Side-chain replacements in a minibinder against an IraD/Gp25-like protein

The target is an IraD/Gp25-like domain-containing protein from Synergistales.

Target sequence: MALATGVGIADGRFRLLGAEDHVRASIADILATPKGTRVMRPEYGSDLPRLVDAPMNEEWKLRVYMATADALRRWEPRVEVIRTVIDAVGVGRITLTVKYRLAGGEEKEATVAL

Starting binder: NPSEKMSPEEKKAKKAELKKLLKKFAAKGYKDKAAREAYVKQFESFVESGPDAHINEIIKALRGQ

Computed backbone of the complex, before any changes:
């Protein structure tokens, strides 16, 4: 099974997905999961959910970019983050598009709603 | 996007500028020197190893302050 290492994070359903689809799902899960909500892994996730209700000023942008890069560097080592596009969509909502590169050089995007 | 790829020299200059802007920004929000240093310190790993595009966007945002 060529994707067995990817399935170790998800249940068996993900072994039916290609490596790219598994990585995209992992990115979305990491960024949307508030730190401290996983019982067995309290550091998993990102600070992004805490930023959803904050005013969109320059410090907010700094924290969004930092939180995205730090969370993925820590929890999704298969990607290199290239950039993040912030799509402000309303009160209490953030949509991000993360452009990333895989080990083979292929560039992909993941859209994450928070 | 060409702004996403920086030469080593450009990256060094941008990191130095980002550090300067972060210190200036922290001085606006914190009177205490220790609090200013703690604020800037939380961004050290990001300044050193963050994606080029993120560094450039933050510099743009902080220059407007």
């Amino acid at each position: 099974m060529a994707l067995a290492t990817g399935v170790g994070i998800a249940d068996g359903r993900f072994r039916l997905l290609g490596a790219e689809d598994h990585v995209r799902a992992s990115i979305a899960d990491i960024l949307a999961t508030p730190k401290g909500t996983r019982v067995m892994r309290p550091e998993y996730g990102s600070d992004l959910p805490r930023l959803v209700d904050a005013p969109m000023n320059e410090e907010w942008k700094l924290r969004v970019y930092m939180a995205t890069a730090d969370a993925l560097r820590r929890w999704e080592p298969r990607v290199e983050v290239i950039r993040t596009v912030i799509d402000a969509v309303g009160v209490g909502r953030i949509t991000l598009t993360v452009k990333y590169r895989l080990a083979g050089g292929e560039e992909k995007e993941a859209t994450v709603a928070l | 996007n060409p702004s996403e790829k920086m030469s080593p020299e450009e990256k060094k200059a941008k990191k130095a500028e980002l550090k300067k802007l972060l210190k200036k920004f922290a001085a606006k929000g914190y009177k205490d020197k220790a609090a200013r240093e703690a604020y800037v310190k939380q961004f050290e790993s990001f300044v050193e190893s963050g994606p080029d595009a993120h560094i450039n966007e933050i510099i743009k945002a902080l220059r407007g302050q």

All structures and outcomes here are computed predictions, unverified by measurement.

Round 1. Before Y39->K goes on the order sheet, does it hurt binding?

Result: Yes, predicted binding suffers against the starting binder, which remains the reference until a variant beats it. In binder helix 2, Y39 hydrogen-bonds to target E59 and rests against it. Lysine offers a complementary charge but no ring, and the variant finds no reliable placement.

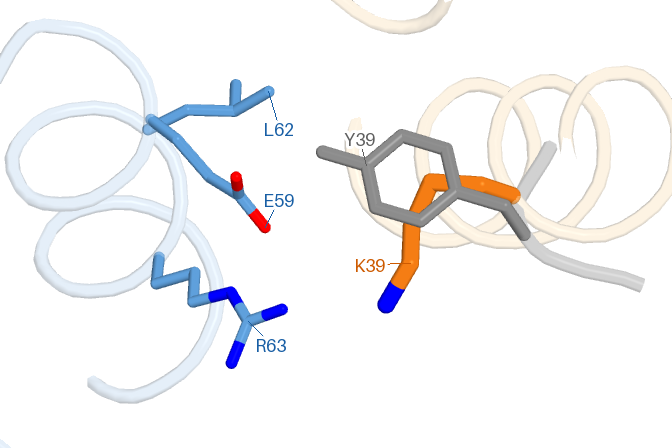
Y39->K near target E59, L62 and R63, with the old side chain gray, the new one orange and target residues blue. Each close-up shows one of several predicted models, with close polar atoms joined by dashes; the discussion ignores those that don't recur across predictions.

Round 2. Should we worry that E4->W + P51->Y might wreck binding?

Result: Yes, binding is predicted to worsen. Both sit in binder loops, E4 forming a salt bridge with target R83 and P51 touching target A69 and V81. The variant's placement is uncertain, and neither replacement can be blamed alone.

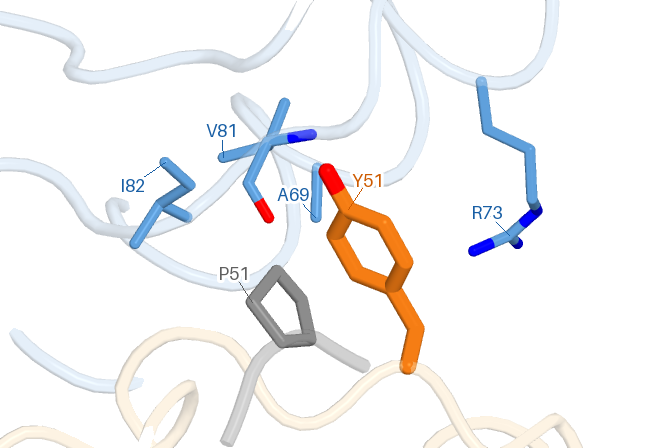
P51->Y, overlaid on the reference pose, near target A69 and V81.

Round 3. Does H54->W give the target a stronger partner than the reference?

Result: No, a weaker one is predicted. From binder helix 3, H54 hydrogen-bonds to target T84 and the backbone of target Y65. Tryptophan yields no dependable pose, perhaps because it cannot reproduce those bonds.

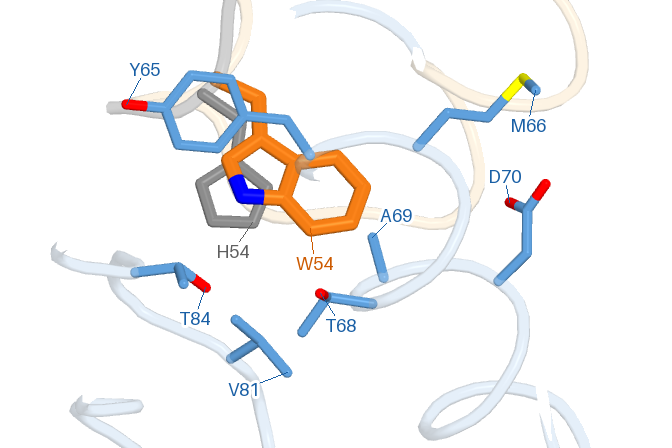
H54->W, overlaid on the reference pose, near target Y65, A69 and T84.

Round 4. What does I58->W do to the strength of the complex?

Result: It is predicted to weaken it. In binder helix 3, I58 lies against target L62 and Y65. Tryptophan may be too bulky here, though its contacts are unresolved.

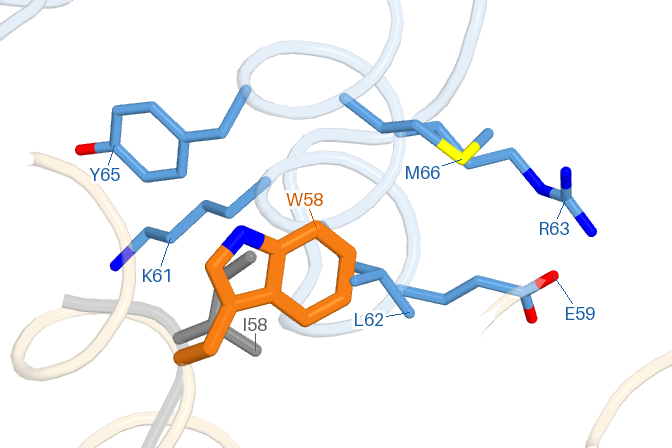
I58->W, overlaid on the reference pose, near target L62 and Y65.

Round 5. The H54->L variant and the reference bind about equally: true or false?

Result: False; the variant is predicted to bind worse, and its placement is unclear. Leucine is much smaller than tryptophan, so losing histidine's hydrogen bonds seems a likelier common cause than bulk.

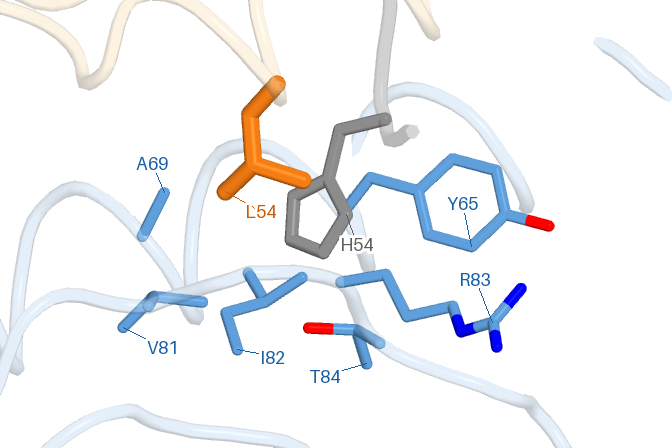
H54->L near target Y65, R83 and T84.

Round 6. Before we order S3->D, does it hurt binding?

Result: No, it is predicted to help greatly, and the variant becomes the reference. In the binder's opening loop, S3 has no steady partner, whereas aspartate touches target I82 and forms salt bridges with target R83 and K99. That charge pairing probably drives the gain. Elsewhere, binder S45 and E57 gain hydrogen bonds while H54 loses some.

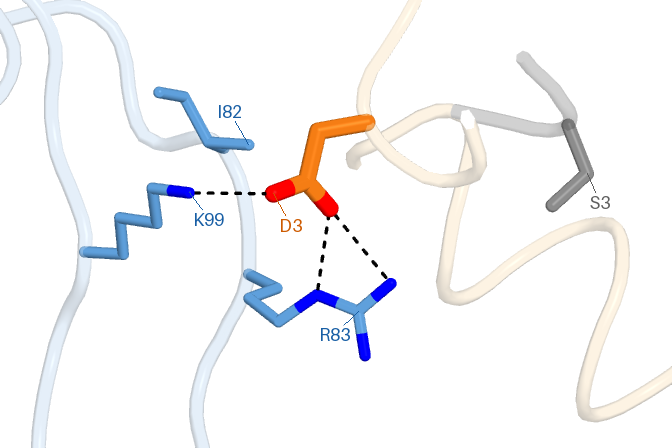
S3->D near target I82, R83 and K99, with the old binder overlaid on the new pose.

Round 7. Is there reason to fear that K5->S spoils binding?

Result: Yes, predicted binding worsens sharply, leaving no trustworthy pose. Binder K5, in the same loop, forms a salt bridge with target E80. Serine cannot supply that bridge, which seems to outweigh any repulsion from nearby target R101.

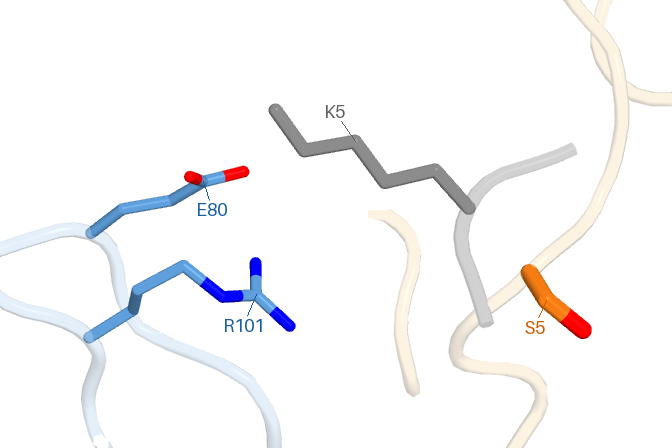
K5->S, overlaid on the reference pose, near target E80 and R101.

Round 8. Can you tell whether S49->N + I58->M makes a stronger partner?

Result: Yes, a stronger one is predicted, and both replacements join the reference. In binder helix 2, N49 leans on target R73, where serine makes a backbone hydrogen bond. Binder M58 keeps isoleucine's contacts with target L62 and Y65. Flexible methionine may fit better, but the credit cannot be divided.

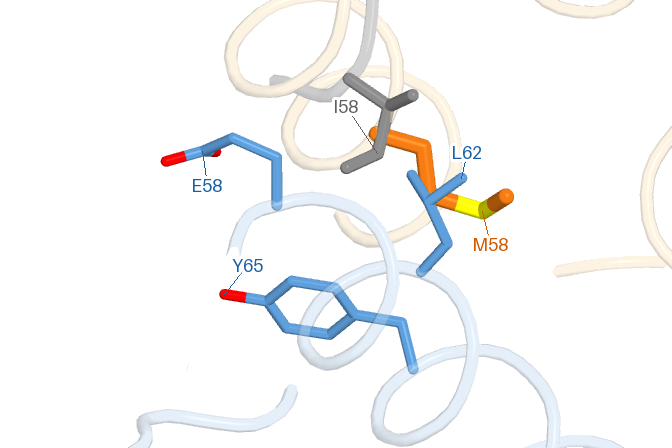
I58->M near target E58, L62 and Y65.

Round 9. How does E57->N affect the strength of the complex?

Result: It greatly weakens the modelled complex. In binder helix 3, E57 lies against target Y65. The shorter asparagine may not reach that ring, although there is no reliable pose to check.

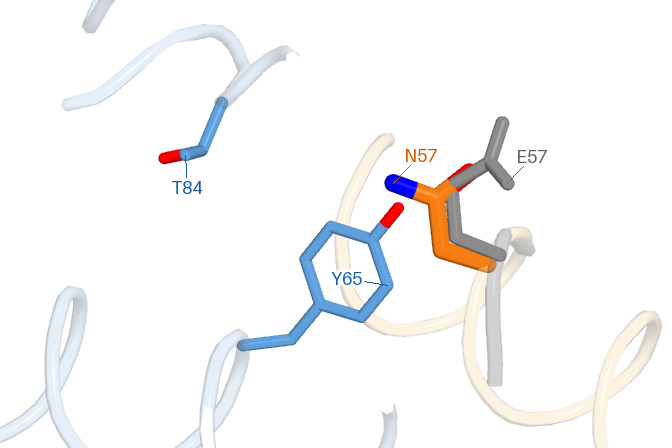
E57->N, overlaid on the reference pose, near target Y65 and T84.

Round 10. True or false: N49->Q leaves binding about the same?

Result: False; predicted binding is far worse. Glutamine keeps the contact with target R73 and even adds a hydrogen bond, while binder Y39 loses its hydrogen bond to target E59. These changes do not readily explain so large a drop.

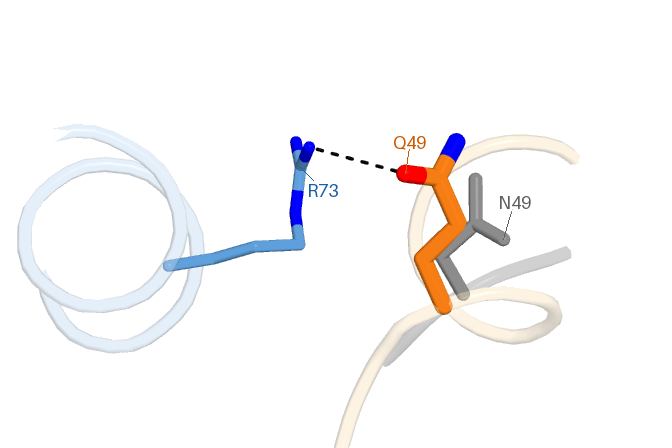
N49->Q beside target R73.

Round 11. Suppose F46->Y is up for ordering: does it hurt binding?

Result: Yes, predicted binding suffers badly. In binder helix 2, F46 covers target Y65, M66 and A69. Tyrosine keeps those contacts and hydrogen-bonds to the Y65 backbone, but binder N49 loses touch with target R73. Burying the hydroxyl may cost more than its bond repays.

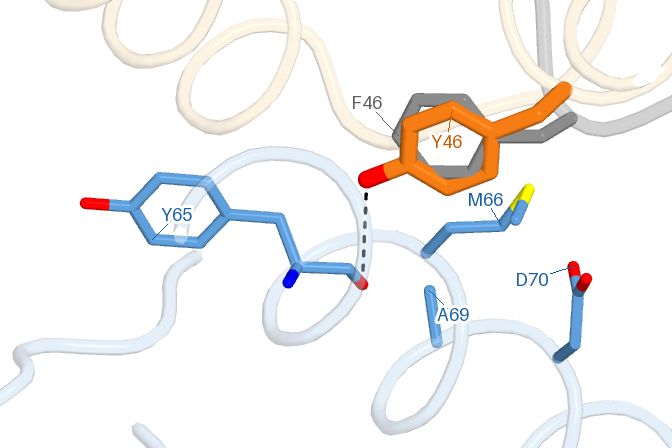
F46->Y near target Y65, M66 and A69.

Round 12. Should A61->I make us nervous about binding?

Result: No, it is expected to enhance it, and this becomes the reference. In binder helix 3, alanine only grazes target E58, K61 and L62. Isoleucine settles against all of them and target Y65, probably filling underused space with nonpolar surface.

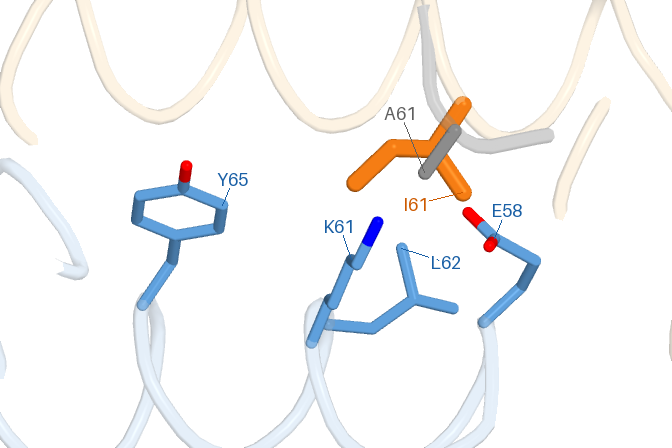
A61->I near target E58, K61, L62 and Y65.

Round 13. Would E57->W give the target a stronger partner?

Result: No, a weaker one is predicted. Tryptophan reaches beyond target Y65 to R83 and T84, but binder H54 no longer nestles against T84, nor binder I61 against Y65. The large ring appears to gain contacts at its neighbours' expense.

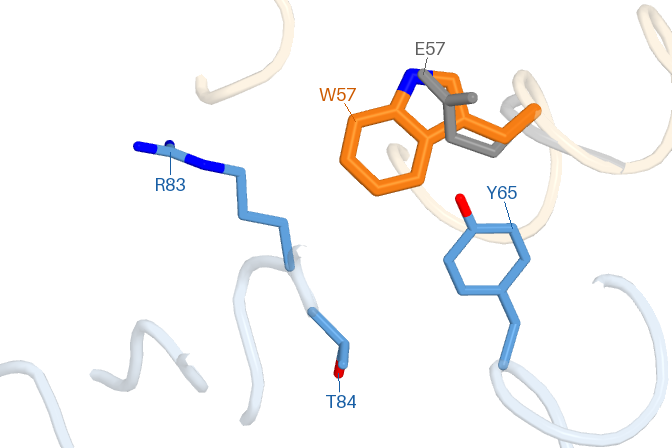
E57->W near target Y65, R83 and T84.

Round 14. What does N49->E + H54->I do to the complex?

Result: It weakens predicted binding. Binder E49 adds a salt bridge with target R73. Binder I54 still touches target Y65 and R83 but lacks the hydrogen bonds histidine makes in this reference. That loss fits the earlier H54 replacements, though it is not isolated here.

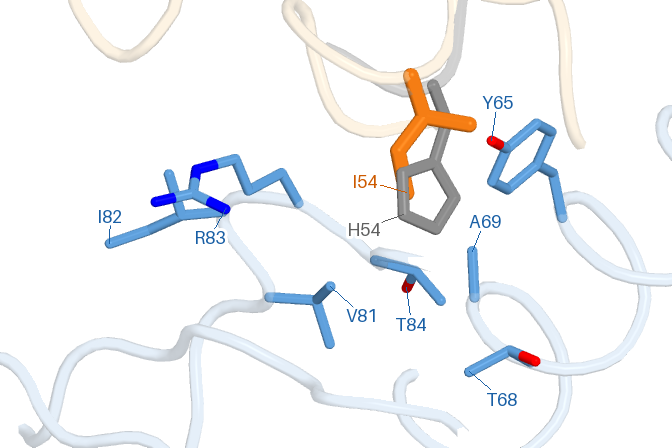
H54->I near target Y65, R83 and T84.

Round 15. The A53->Y + I61->F variant binds about as well as the reference: true or false?

Result: False; it is predicted to bind far worse. In binder helix 3, Y53 touches target R83, just as alanine does. Binder F61 loses isoleucine's contacts with target K61 and Y65, and binder H54 loses hydrogen bonds. Either new ring might unseat the helix.

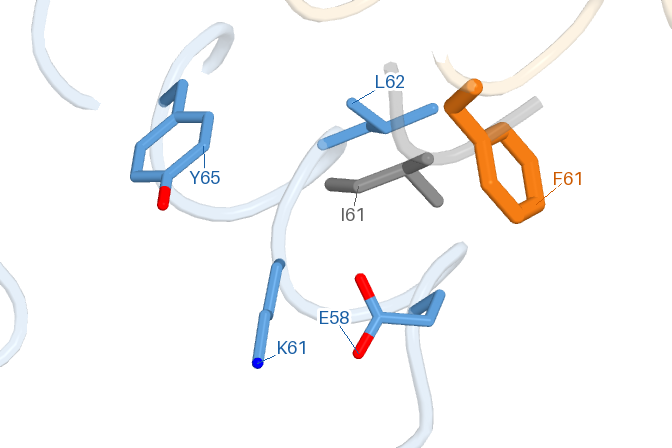
I61->F near target E58, K61, L62 and Y65.

Round 16. Before we order Y39->K on the present reference, does it hurt binding?

Result: Yes, predicted binding suffers. Lysine forms a salt bridge with target E59 but brings its positive charge close to target R63. Repulsion and the missing ring plausibly outweigh the bridge.

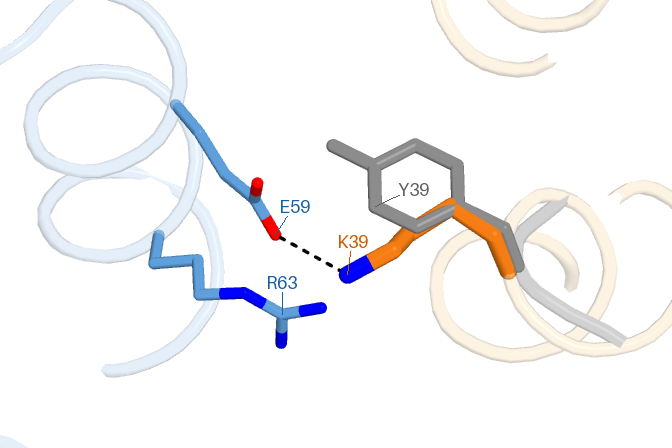
Y39->K near target E59 and R63.

Round 17. Should we worry that D3->Y + K5->N might ruin binding?

Result: No, predicted binding is about the same, and the reference stays. Binder Y3 merely touches target R83, and N5 has no steady partner. However, binder E4 takes over the salt bridges with target R83 and K99, which may compensate. The K5 bridge is apparently dispensable in this setting.

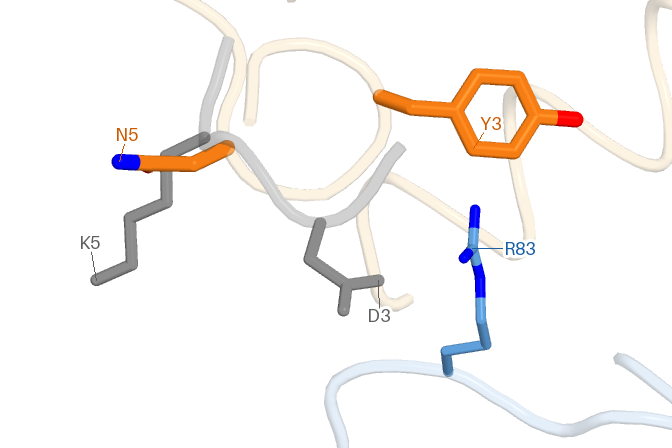
D3->Y + K5->N near target R83, with the old binder overlaid on the new pose.

Round 18. Does Q42->F make a stronger partner than the reference?

Result: No, a far weaker one is predicted. From binder helix 2, Q42 hydrogen-bonds to target R63. Phenylalanine cannot accept that bond, which may be why no convincing pose emerges.

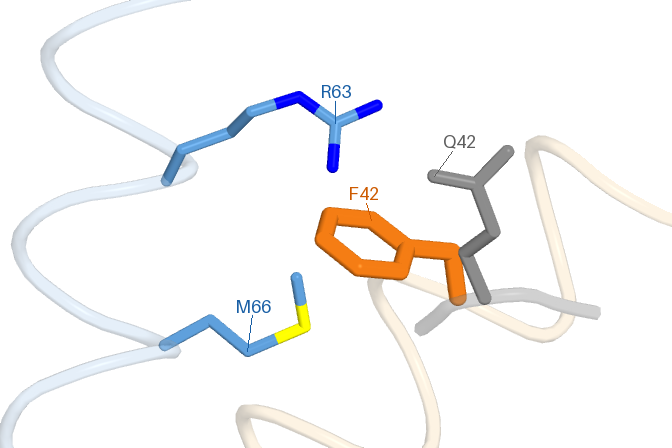
Q42->F, overlaid on the reference pose, near target R63 and M66.

Round 19. What does Q42->N + E57->Y do to the strength of the complex?

Result: It is predicted to weaken it severely, leaving the binder's placement uncertain. Asparagine may fall short of target R63, and tyrosine may crowd its neighbours near target Y65, but their effects cannot be separated.

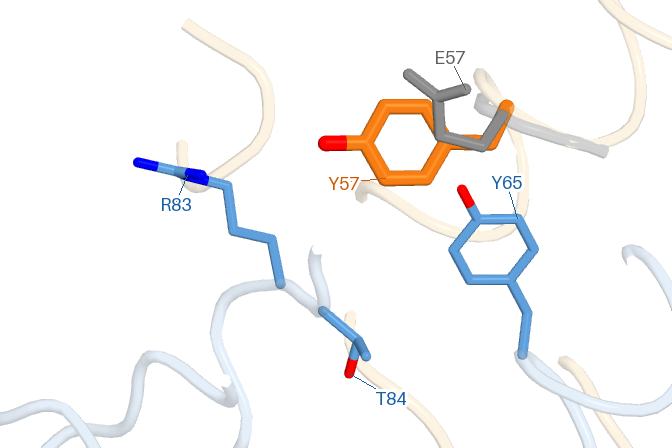
E57->Y, overlaid on the reference pose, near target Y65, R83 and T84.

The best design in the series is the reference from round 12, carrying S3->D + S49->N + I58->M + A61->I. It is predicted to bind far better than the start, with a confidently modelled interface.

Its sequence: NPDEKMSPEEKKAKKAELKKLLKKFAAKGYKDKAAREAYVKQFESFVENGPDAHINEMIKILRGQ

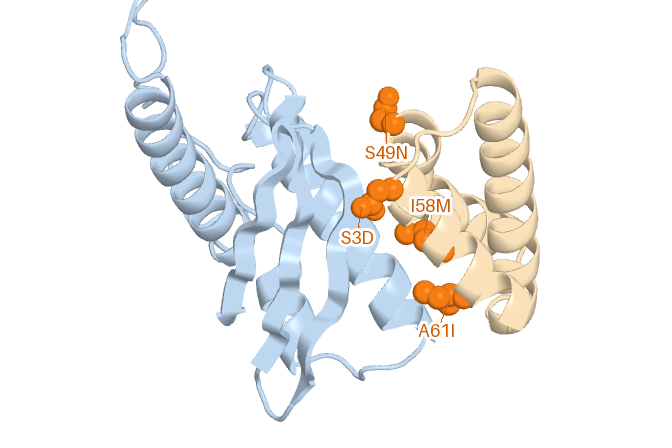
The whole final complex, with the target pale blue, the binder pale orange and side chains that differ from the start as orange spheres.

So what does this target want from a binder? The predictions favor nonpolar side chains over target L62, Y65, M66 and A69, supplied by binder F43, F46, M58 and I61. Around that core, they favor hydrogen bonds from binder Y39 to target E59, binder Q42 to target R63, and binder H54 to target T84 and the Y65 backbone, with binder N49 and E57 resting against target R73 and Y65 respectively. In the binder's opening loop, they favor an acidic residue within reach of target R83 and K99, with K5 retained alongside D3.

They disfavor giving up histidine at binder position 54, putting tryptophan at 57 or 58, adding a hydroxyl at 46, lengthening N49, or placing lysine at 39 near target R63. An added contact often fails to improve the prediction when an existing one is lost along the way.